# Designing a minibinder against flagellar FliJ

The target is the flagellar protein FliJ from Spirochaetota, or possibly one domain of it.

Target sequence: MTAEIQLMTQFQFSLETLLSLRREQEQECEIALSRAVGRLVNIEKQIEDAAKKGEEVFLAGGNTLELLRLRENVWQKSRQDIQKLQEPREEARQQVSKERHVYRQAHAKKMALEKLREKRKEEWKIKIKREEIKQLDEVAKGAAARMKLRGGE

Starting minibinder, 88 residues: QKSESSSSKSALQILQKLLLRVNDPALDKIVPILDRMDEDDDGDDDDEDDERLDRLEKRIEKQLKKAQEFFEELDEDEDEDDDDEDED

Backbone model:
Amino acid sequence: MTAEIQLMTQFQFSLETLLSLRREQEQECEIALSRAVGRLVNIEKQIEDAAKKGEEVFLAGGNTLELLRLRENVWQKSRQDIQKLQEPREEARQQVSKERHVYRQAHAKKMALEKLREKRKEEWKIKIKREEIKQLDEVAKGAAARMKLRGGE
Amino acid sequence: QKSESSSSKSALQILQKLLLRVNDPALDKIVPILDRMDEDDDGDDDDEDDERLDRLEKRIEKQLKKAQEFFEELDEDEDEDDDDEDED
Repeated sequence: MTAEIQLMTQFQFSLETLLSLRREQEQECEIALSRAVGRLVNIEKQIEDAAKKGEEVFLAGGNTLELLRLRENVWQKSRQDIQKLQEPREEARQQVSKERHVYRQAHAKKMALEKLREKRKEEWKIKIKREEIKQLDEVAKGAAARMKLRGGE
Repeated sequence: QKSESSSSKSALQILQKLLLRVNDPALDKIVPILDRMDEDDDGDDDDEDDERLDRLEKRIEKQLKKAQEFFEELDEDEDEDDDDEDED
């Protein structure tokens, strides 16, 4: 009891090193997910830009045969550019899904240790409080015994 | 301060990856126990859950110590031949 209390003057979590590693792994997984999302957003922006170019030519107006043919060419180019981006977009979507799954697993394992650490810390606080009460009682018993020895006899 | 040998950095990274993999099964068991205790229905089953948590924590701590000892042996005796076996 007394030796155990001396070891518990500062809270120490038995798995602190593992928790630190899980925190680092979660951060690495979060960075990887952010990179995958960034790639997907980039591709979607390129698709949006290609679509806007097609729309701008359509809205420009003009009725000469040359202008109508130019509109057709620009619209076809826009469709071709969007079509070429579909496979990279799907690949990027799949990569985001994979990295999200990896991140969720890393987060769950980190949270298991965070919750365990918090539970052990609350248990430690209760033990320290109870030991403080015991030490106060022992001081009071010692003082009472010394008073009896001096006053009685 | 440690010597800044690059082999110490590689060894730490390998130890980190080993520790993460070895402890996955025990951590998967800890999460539902903690979730059940947080929901707390005033049951007296907390003593059983506390014992399960204590056993899982000690199991993980033993695995950490074994991984550290194994790693120190590899670092000292890098003949690097053959101990890649998964023998569980």

The site joins two stretches of FliJ: F13 to Q25, which runs from a loop into a helix, and the helical A108 to E123. It offers the nonpolar side chains of L15, L18, L21, L113 and L116 alongside the positive charges of R22, K109, K115, K119 and R120. The binder meets it with two helices.

Every structure and outcome here comes from computation, and none from an assay. Each mutant is made from the current lead, initially the starting design, and replaces it only if predicted to bind better. Mutations always refer to the binder.

1. Q: What is the predicted binding consequence of L53Q+L64Y?
A: A large decline. In the current lead, these helix 2 leucines rest against target K119 and L18, respectively. The mutant has no reliably modelled position on FliJ, so its contacts are unknown. Polar glutamine may suit the lysine's hydrocarbon stem poorly, or tyrosine may be too bulky, but the effects cannot be separated.

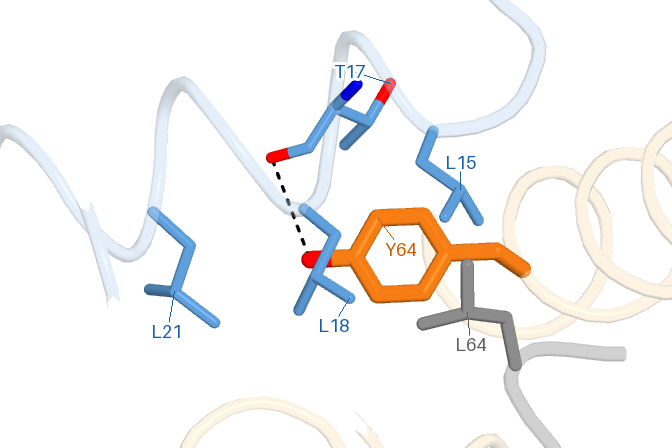
L64Y with target L15, T17, L18 and L21, showing the old side chain in grey, the new one in orange and target residues in blue. The close-ups each come from a single predicted structure, whose polar contacts are dashed; a bond that most other predictions lack is treated as absent in the text.

2. Q: Is E57Q worth synthesizing if the goal is tighter binding?
A: No, it is predicted to bind far worse. Binder E57, on helix 2, links both stretches of the site: it hydrogen-bonds to target S14, lies against L15 and L116, and forms a salt bridge with R120. Glutamine has a similar shape but no charge, and the mutant docks uncertainly. The salt bridge therefore seems important in this design.

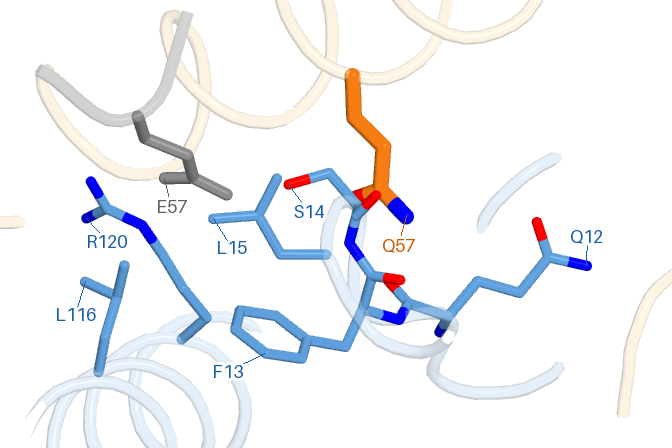
E57Q overlaid on the earlier pose, with target S14, L15, L116 and R120.

3. Q: Is L34Q+D50W+D54L expected to favour binding or disfavour it?
A: It strongly disfavours predicted binding. On helix 1, binder L34 contacts target K115 and L116. On helix 2, D50 pairs with target K119 near the like-charged E123, and D54 grazes target R120. No convincing complex emerges for the mutant. Losing a nonpolar contact and two acids beside a basic surface could all contribute.

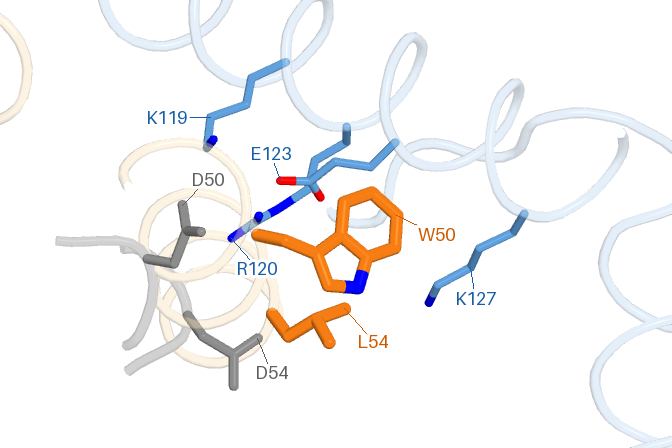
D50W+D54L overlaid on the earlier pose, with target K119, R120, E123 and K127.

4. Q: Is D50E+E57Y modelled as a stronger binder than the current lead, or a weaker one?
A: A weaker one. Binder position 50 keeps the charge that pairs with target K119, whereas tyrosine at 57 cannot form the salt bridge to target R120. That makes E57Y the likelier cause, although the mutations are not separated and the new contacts are uncertain.

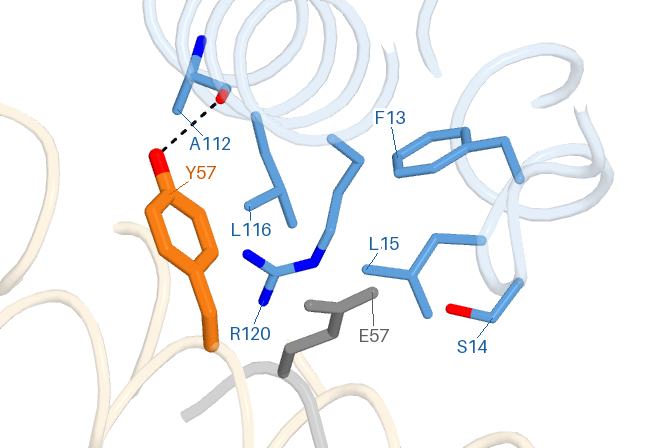
E57Y with target S14, L15, L116 and R120.

5. Q: Briefly, what does L27Q+L34W+L53Q do to predicted binding?
A: It causes a steep decline. Binder L27, on helix 1, touches target L113, while L34 meets target K115 and L116, and L53 meets target K119. The mutant cannot be placed with confidence. Two nonpolar contacts turn polar and the third grows much larger, any of which might spoil the fit.

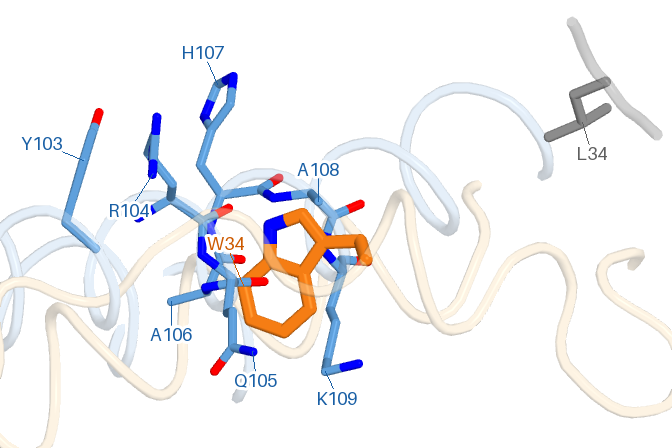
L34W overlaid on the earlier pose, with target Y103 through K109.

6. Q: Would L27I+L34F be worth making for tighter binding?
A: Likely so, as predicted binding improves. Binder I27 keeps the contact with target L113 and adds K109, while F34 keeps target K115 and L116 and reaches K119. Binder D38 takes over from D35 in the salt bridge to target K115, binder I30 gains target A112, and binder M37 loses target K119. Better coverage of the lysine stems may explain the gain, though neither mutation earns the credit alone. Both carry forward.

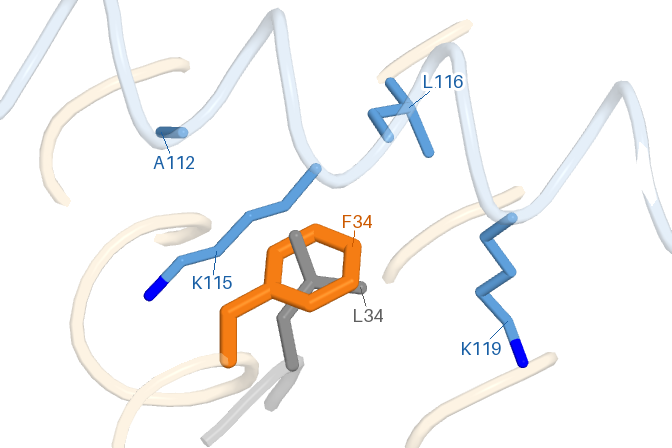
L34F with target A112, K115, L116 and K119.

7. Q: Does V31I favour or disfavour computed binding?
A: It favours it. Valine at this helix 1 position only brushes target A108 and A112, whereas isoleucine settles against A108 and K109. The extra carbon plausibly fills a gap, outweighing the lost contact between binder I30 and target A112. V31I joins the current lead.

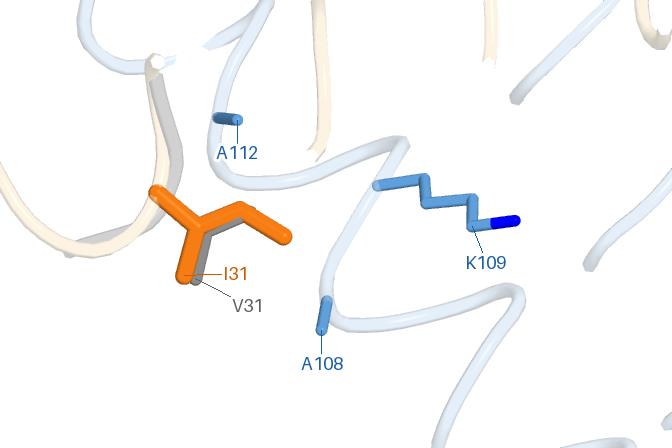
V31I with target A108, K109 and A112.

8. Q: Which better describes D28V+E57R, a stronger predicted binder or a weaker one?
A: A much weaker one. Binder D28, on helix 1, has only a glancing contact with target K109, while E57 pairs with target R120. Arginine at 57 would set two positive charges together. Repulsion is a reasonable inference, but there is no dependable structure of the complex to show it.

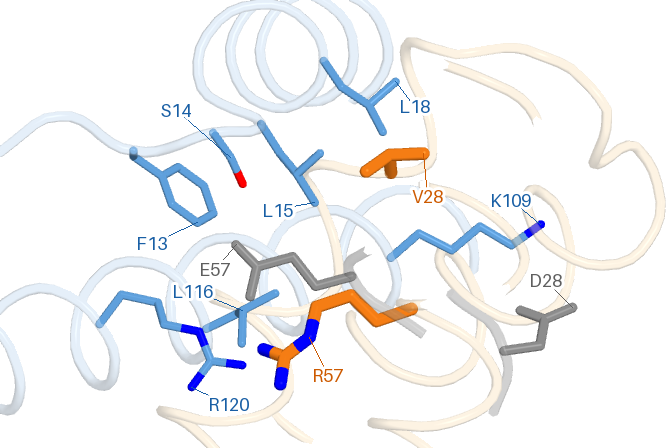
D28V+E57R overlaid on the earlier pose, with target S14, L15, K109, L116 and R120.

9. Q: In short, how does L20H+I27E affect predicted binding?
A: It declines sharply. Binder L20, on helix 1, nestles among target L21, R22 and Q25, with a backbone hydrogen bond to R22. Binder I27 covers target K109 and L113. The mutant's placement is unresolved, perhaps because polar or charged groups are costly to bury at these positions, even with basic residues nearby.

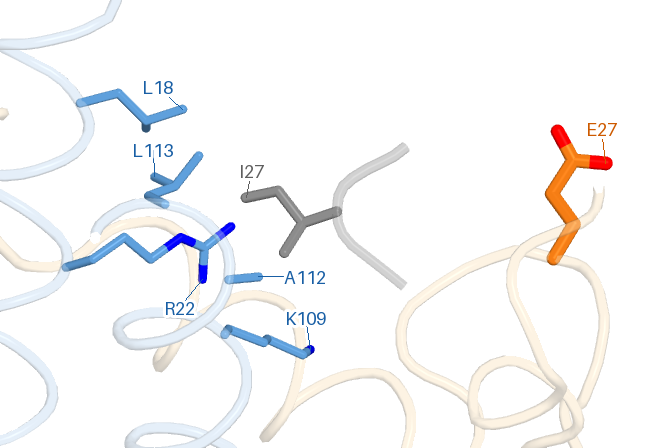
I27E overlaid on the earlier pose, with target L18, R22, K109 and L113.

10. Q: With I27, I31 and F34 now in the binder, does E57Q merit synthesis?
A: No, it is expected to bind far worse. The current lead still joins E57 to target S14, L15, L116 and R120, and the mutant again lacks a trustworthy binding mode. The helix 1 changes apparently cannot make up for the missing charge.

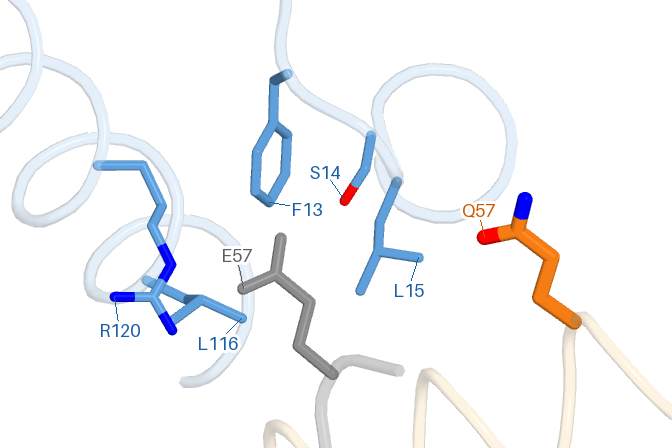
E57Q overlaid on the earlier pose, with target F13, S14, L15, L116 and R120.

11. Q: Does E57L+I60V help or hinder modelled binding?
A: It hinders it greatly. A leucine side chain at binder position 57 can neither hydrogen-bond to target S14 nor pair with R120. Valine at 60 shortens a helix 2 side chain that leans on target L15. Either loss could matter, and the mutant's own contacts cannot be read reliably.

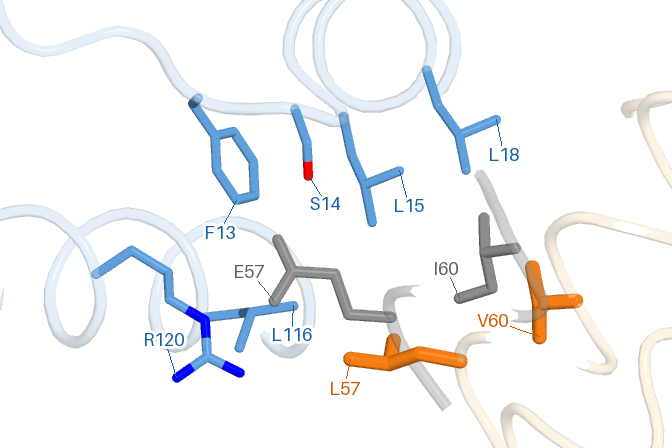
E57L+I60V overlaid on the earlier pose, with target S14, L15, L18, L116 and R120.

12. Q: Is I30L+E57Q+E85D predicted to be stronger or weaker than the current lead?
A: Far weaker. Binder I30, on helix 1, only skims target A112 and L116, and binder E85 sits in a loop without lasting target contact. No clear docking results. Removing the charge at 57, opposite target R120, is probably enough to explain this, given mutant 10.

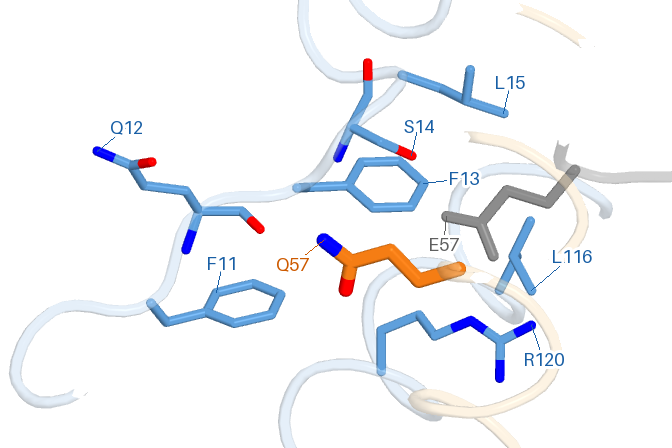
E57Q overlaid on the earlier pose, with target F11 through L15, L116 and R120.

13. Q: What is the predicted effect of N23T+E57Q+I60L on binding?
A: Improvement. On helix 1, binder T23 keeps the contact with target L18 and adds a hydrogen bond to R22. Binder Q57 retains target S14, L15 and L116, and hydrogen-bonds to R120 in place of the salt bridge. Binder L60 meets target L15, as isoleucine does. Elsewhere, binder E61 gains a hydrogen bond to target S14, and target L18 gains binder L19 while losing L64. Since E57Q alone fares so badly, N23T, I60L or both presumably create a setting that accommodates glutamine. All three mutations carry forward.

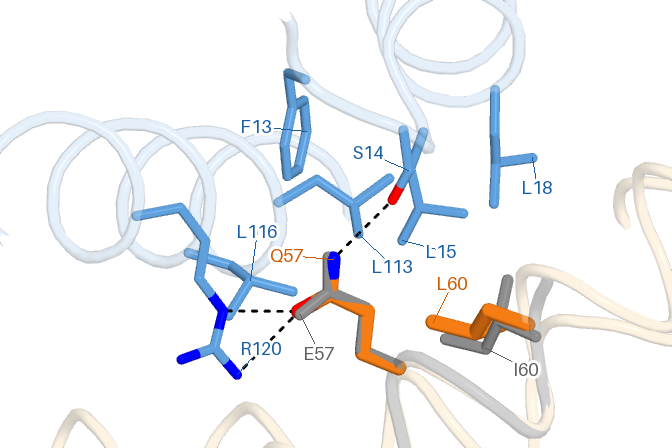
E57Q+I60L with target S14, L15, L18, L116 and R120.

14. Q: Is F34L+Q63E+E78D worth synthesizing for tighter binding?
A: Probably not, as predicted binding looks unchanged. Binder L34 keeps target K115 and L116 and trades K119 for A112. Binder D35 regains its salt bridge to target K115, and binder M37 returns to target K119, perhaps compensating for the missing ring. Positions 63 and 78 on helix 2 make no persistent target contact before or after. The current lead keeps F34, though it seems dispensable here.

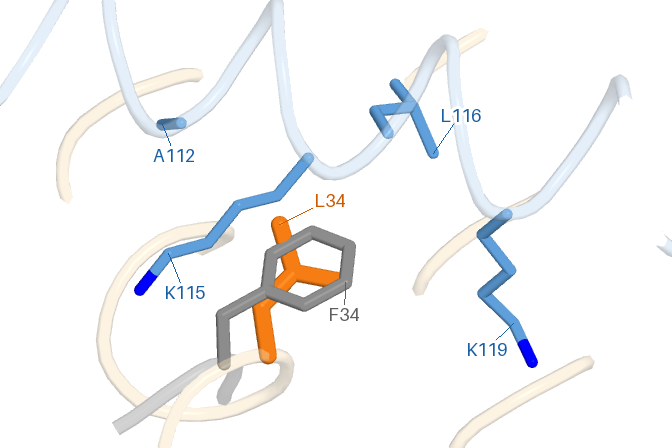
F34L with target A112, K115, L116 and K119.

15. Q: Does E61L favour predicted binding or disfavour it?
A: Neither, it seems. At this helix 2 position, leucine still touches target S14 and L15 but gives up the hydrogen bond to S14, while binder L19 picks up target L21. That bond may be worth little, or the new contact may offset its loss. The current lead keeps E61.

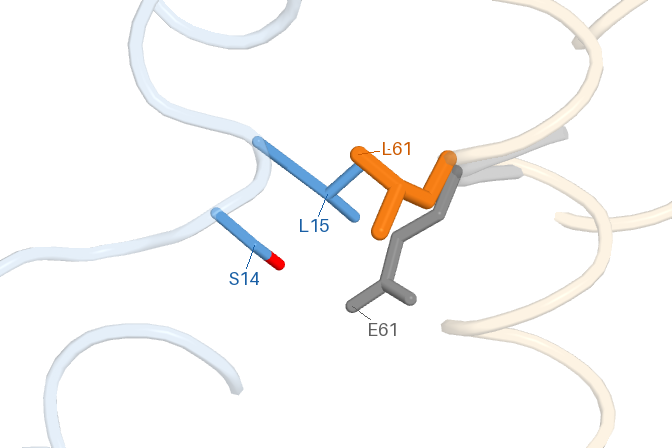
E61L with target S14 and L15.

16. Q: Is D50E+D54P+L64F computed to be a stronger binder or a weaker one?
A: A far weaker one. In the current lead, D50 and D54 form salt bridges with target K119 and R120, respectively, and L64 lies against target L15 and T17. Proline removes one of those charges and tends to disrupt helices, making it the main suspect. The mutant has no reliable bound arrangement, however, and the other mutations may contribute.

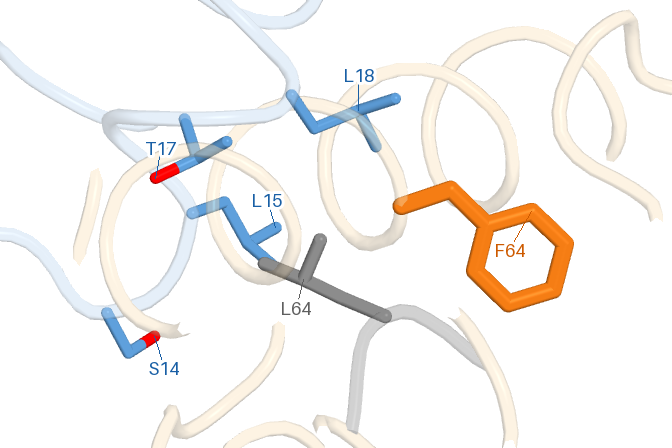
L64F overlaid on the earlier pose, with target S14, L15, T17 and L18.

The best design is mutant 13, which carries N23T+L27I+V31I+L34F+E57Q+I60L. It is predicted to bind far better than the starting design, with a confidently modelled interface.

Final sequence: QKSESSSSKSALQILQKLLLRVTDPAIDKIIPIFDRMDEDDDGDDDDEDDERLDRLQKRLEKQLKKAQEFFEELDEDEDEDDDDEDED

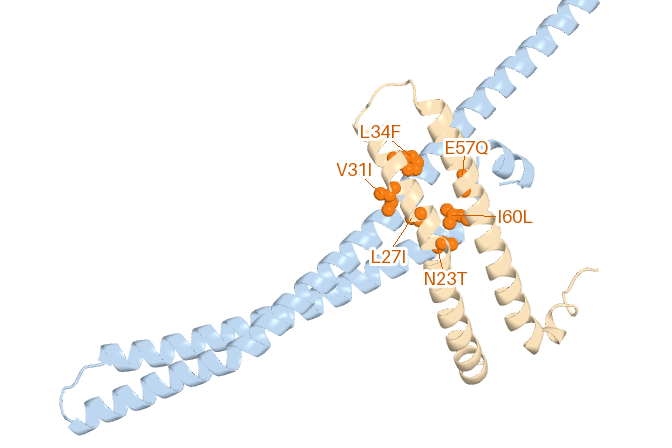
The final complex, with the target in pale blue, the binder in pale orange and side chains that differ from the start as orange spheres.

The predictions favour a nonpolar face on binder helix 1 that covers FliJ's leucines and the stems of its basic residues. L20 sits against target L21 and R22, I27 against target K109 and L113, and phenylalanine or leucine at 34 against target K115 and L116. Isoleucine at 31, facing target A108 and K109, is the only gain traced to a single mutation. On helix 2, L53 covers target K119, while L60 and L64 meet target L15.

Around these contacts, the best design pairs acids with the target's positive charges: D24 with target R22 and K109, D38 with K115, D50 with K119 and D54 with R120, although none is tested alone. At binder position 57, the predictions favour a polar side chain that engages both target S14 and R120. Glutamate serves, and glutamine does so only alongside T23 and L60 among the mutants tried. Position 61 accepts glutamate or leucine.

The predictions disfavour neutralizing binder position 57 without supporting changes. They also disfavour mutants with arginine, leucine or tyrosine there, polar replacements at 20, 27 or 53, aromatic rings at 64, or replacements of D50 and D54, including proline within helix 2. These latter cautions come from combined mutations, so each is less certain on its own.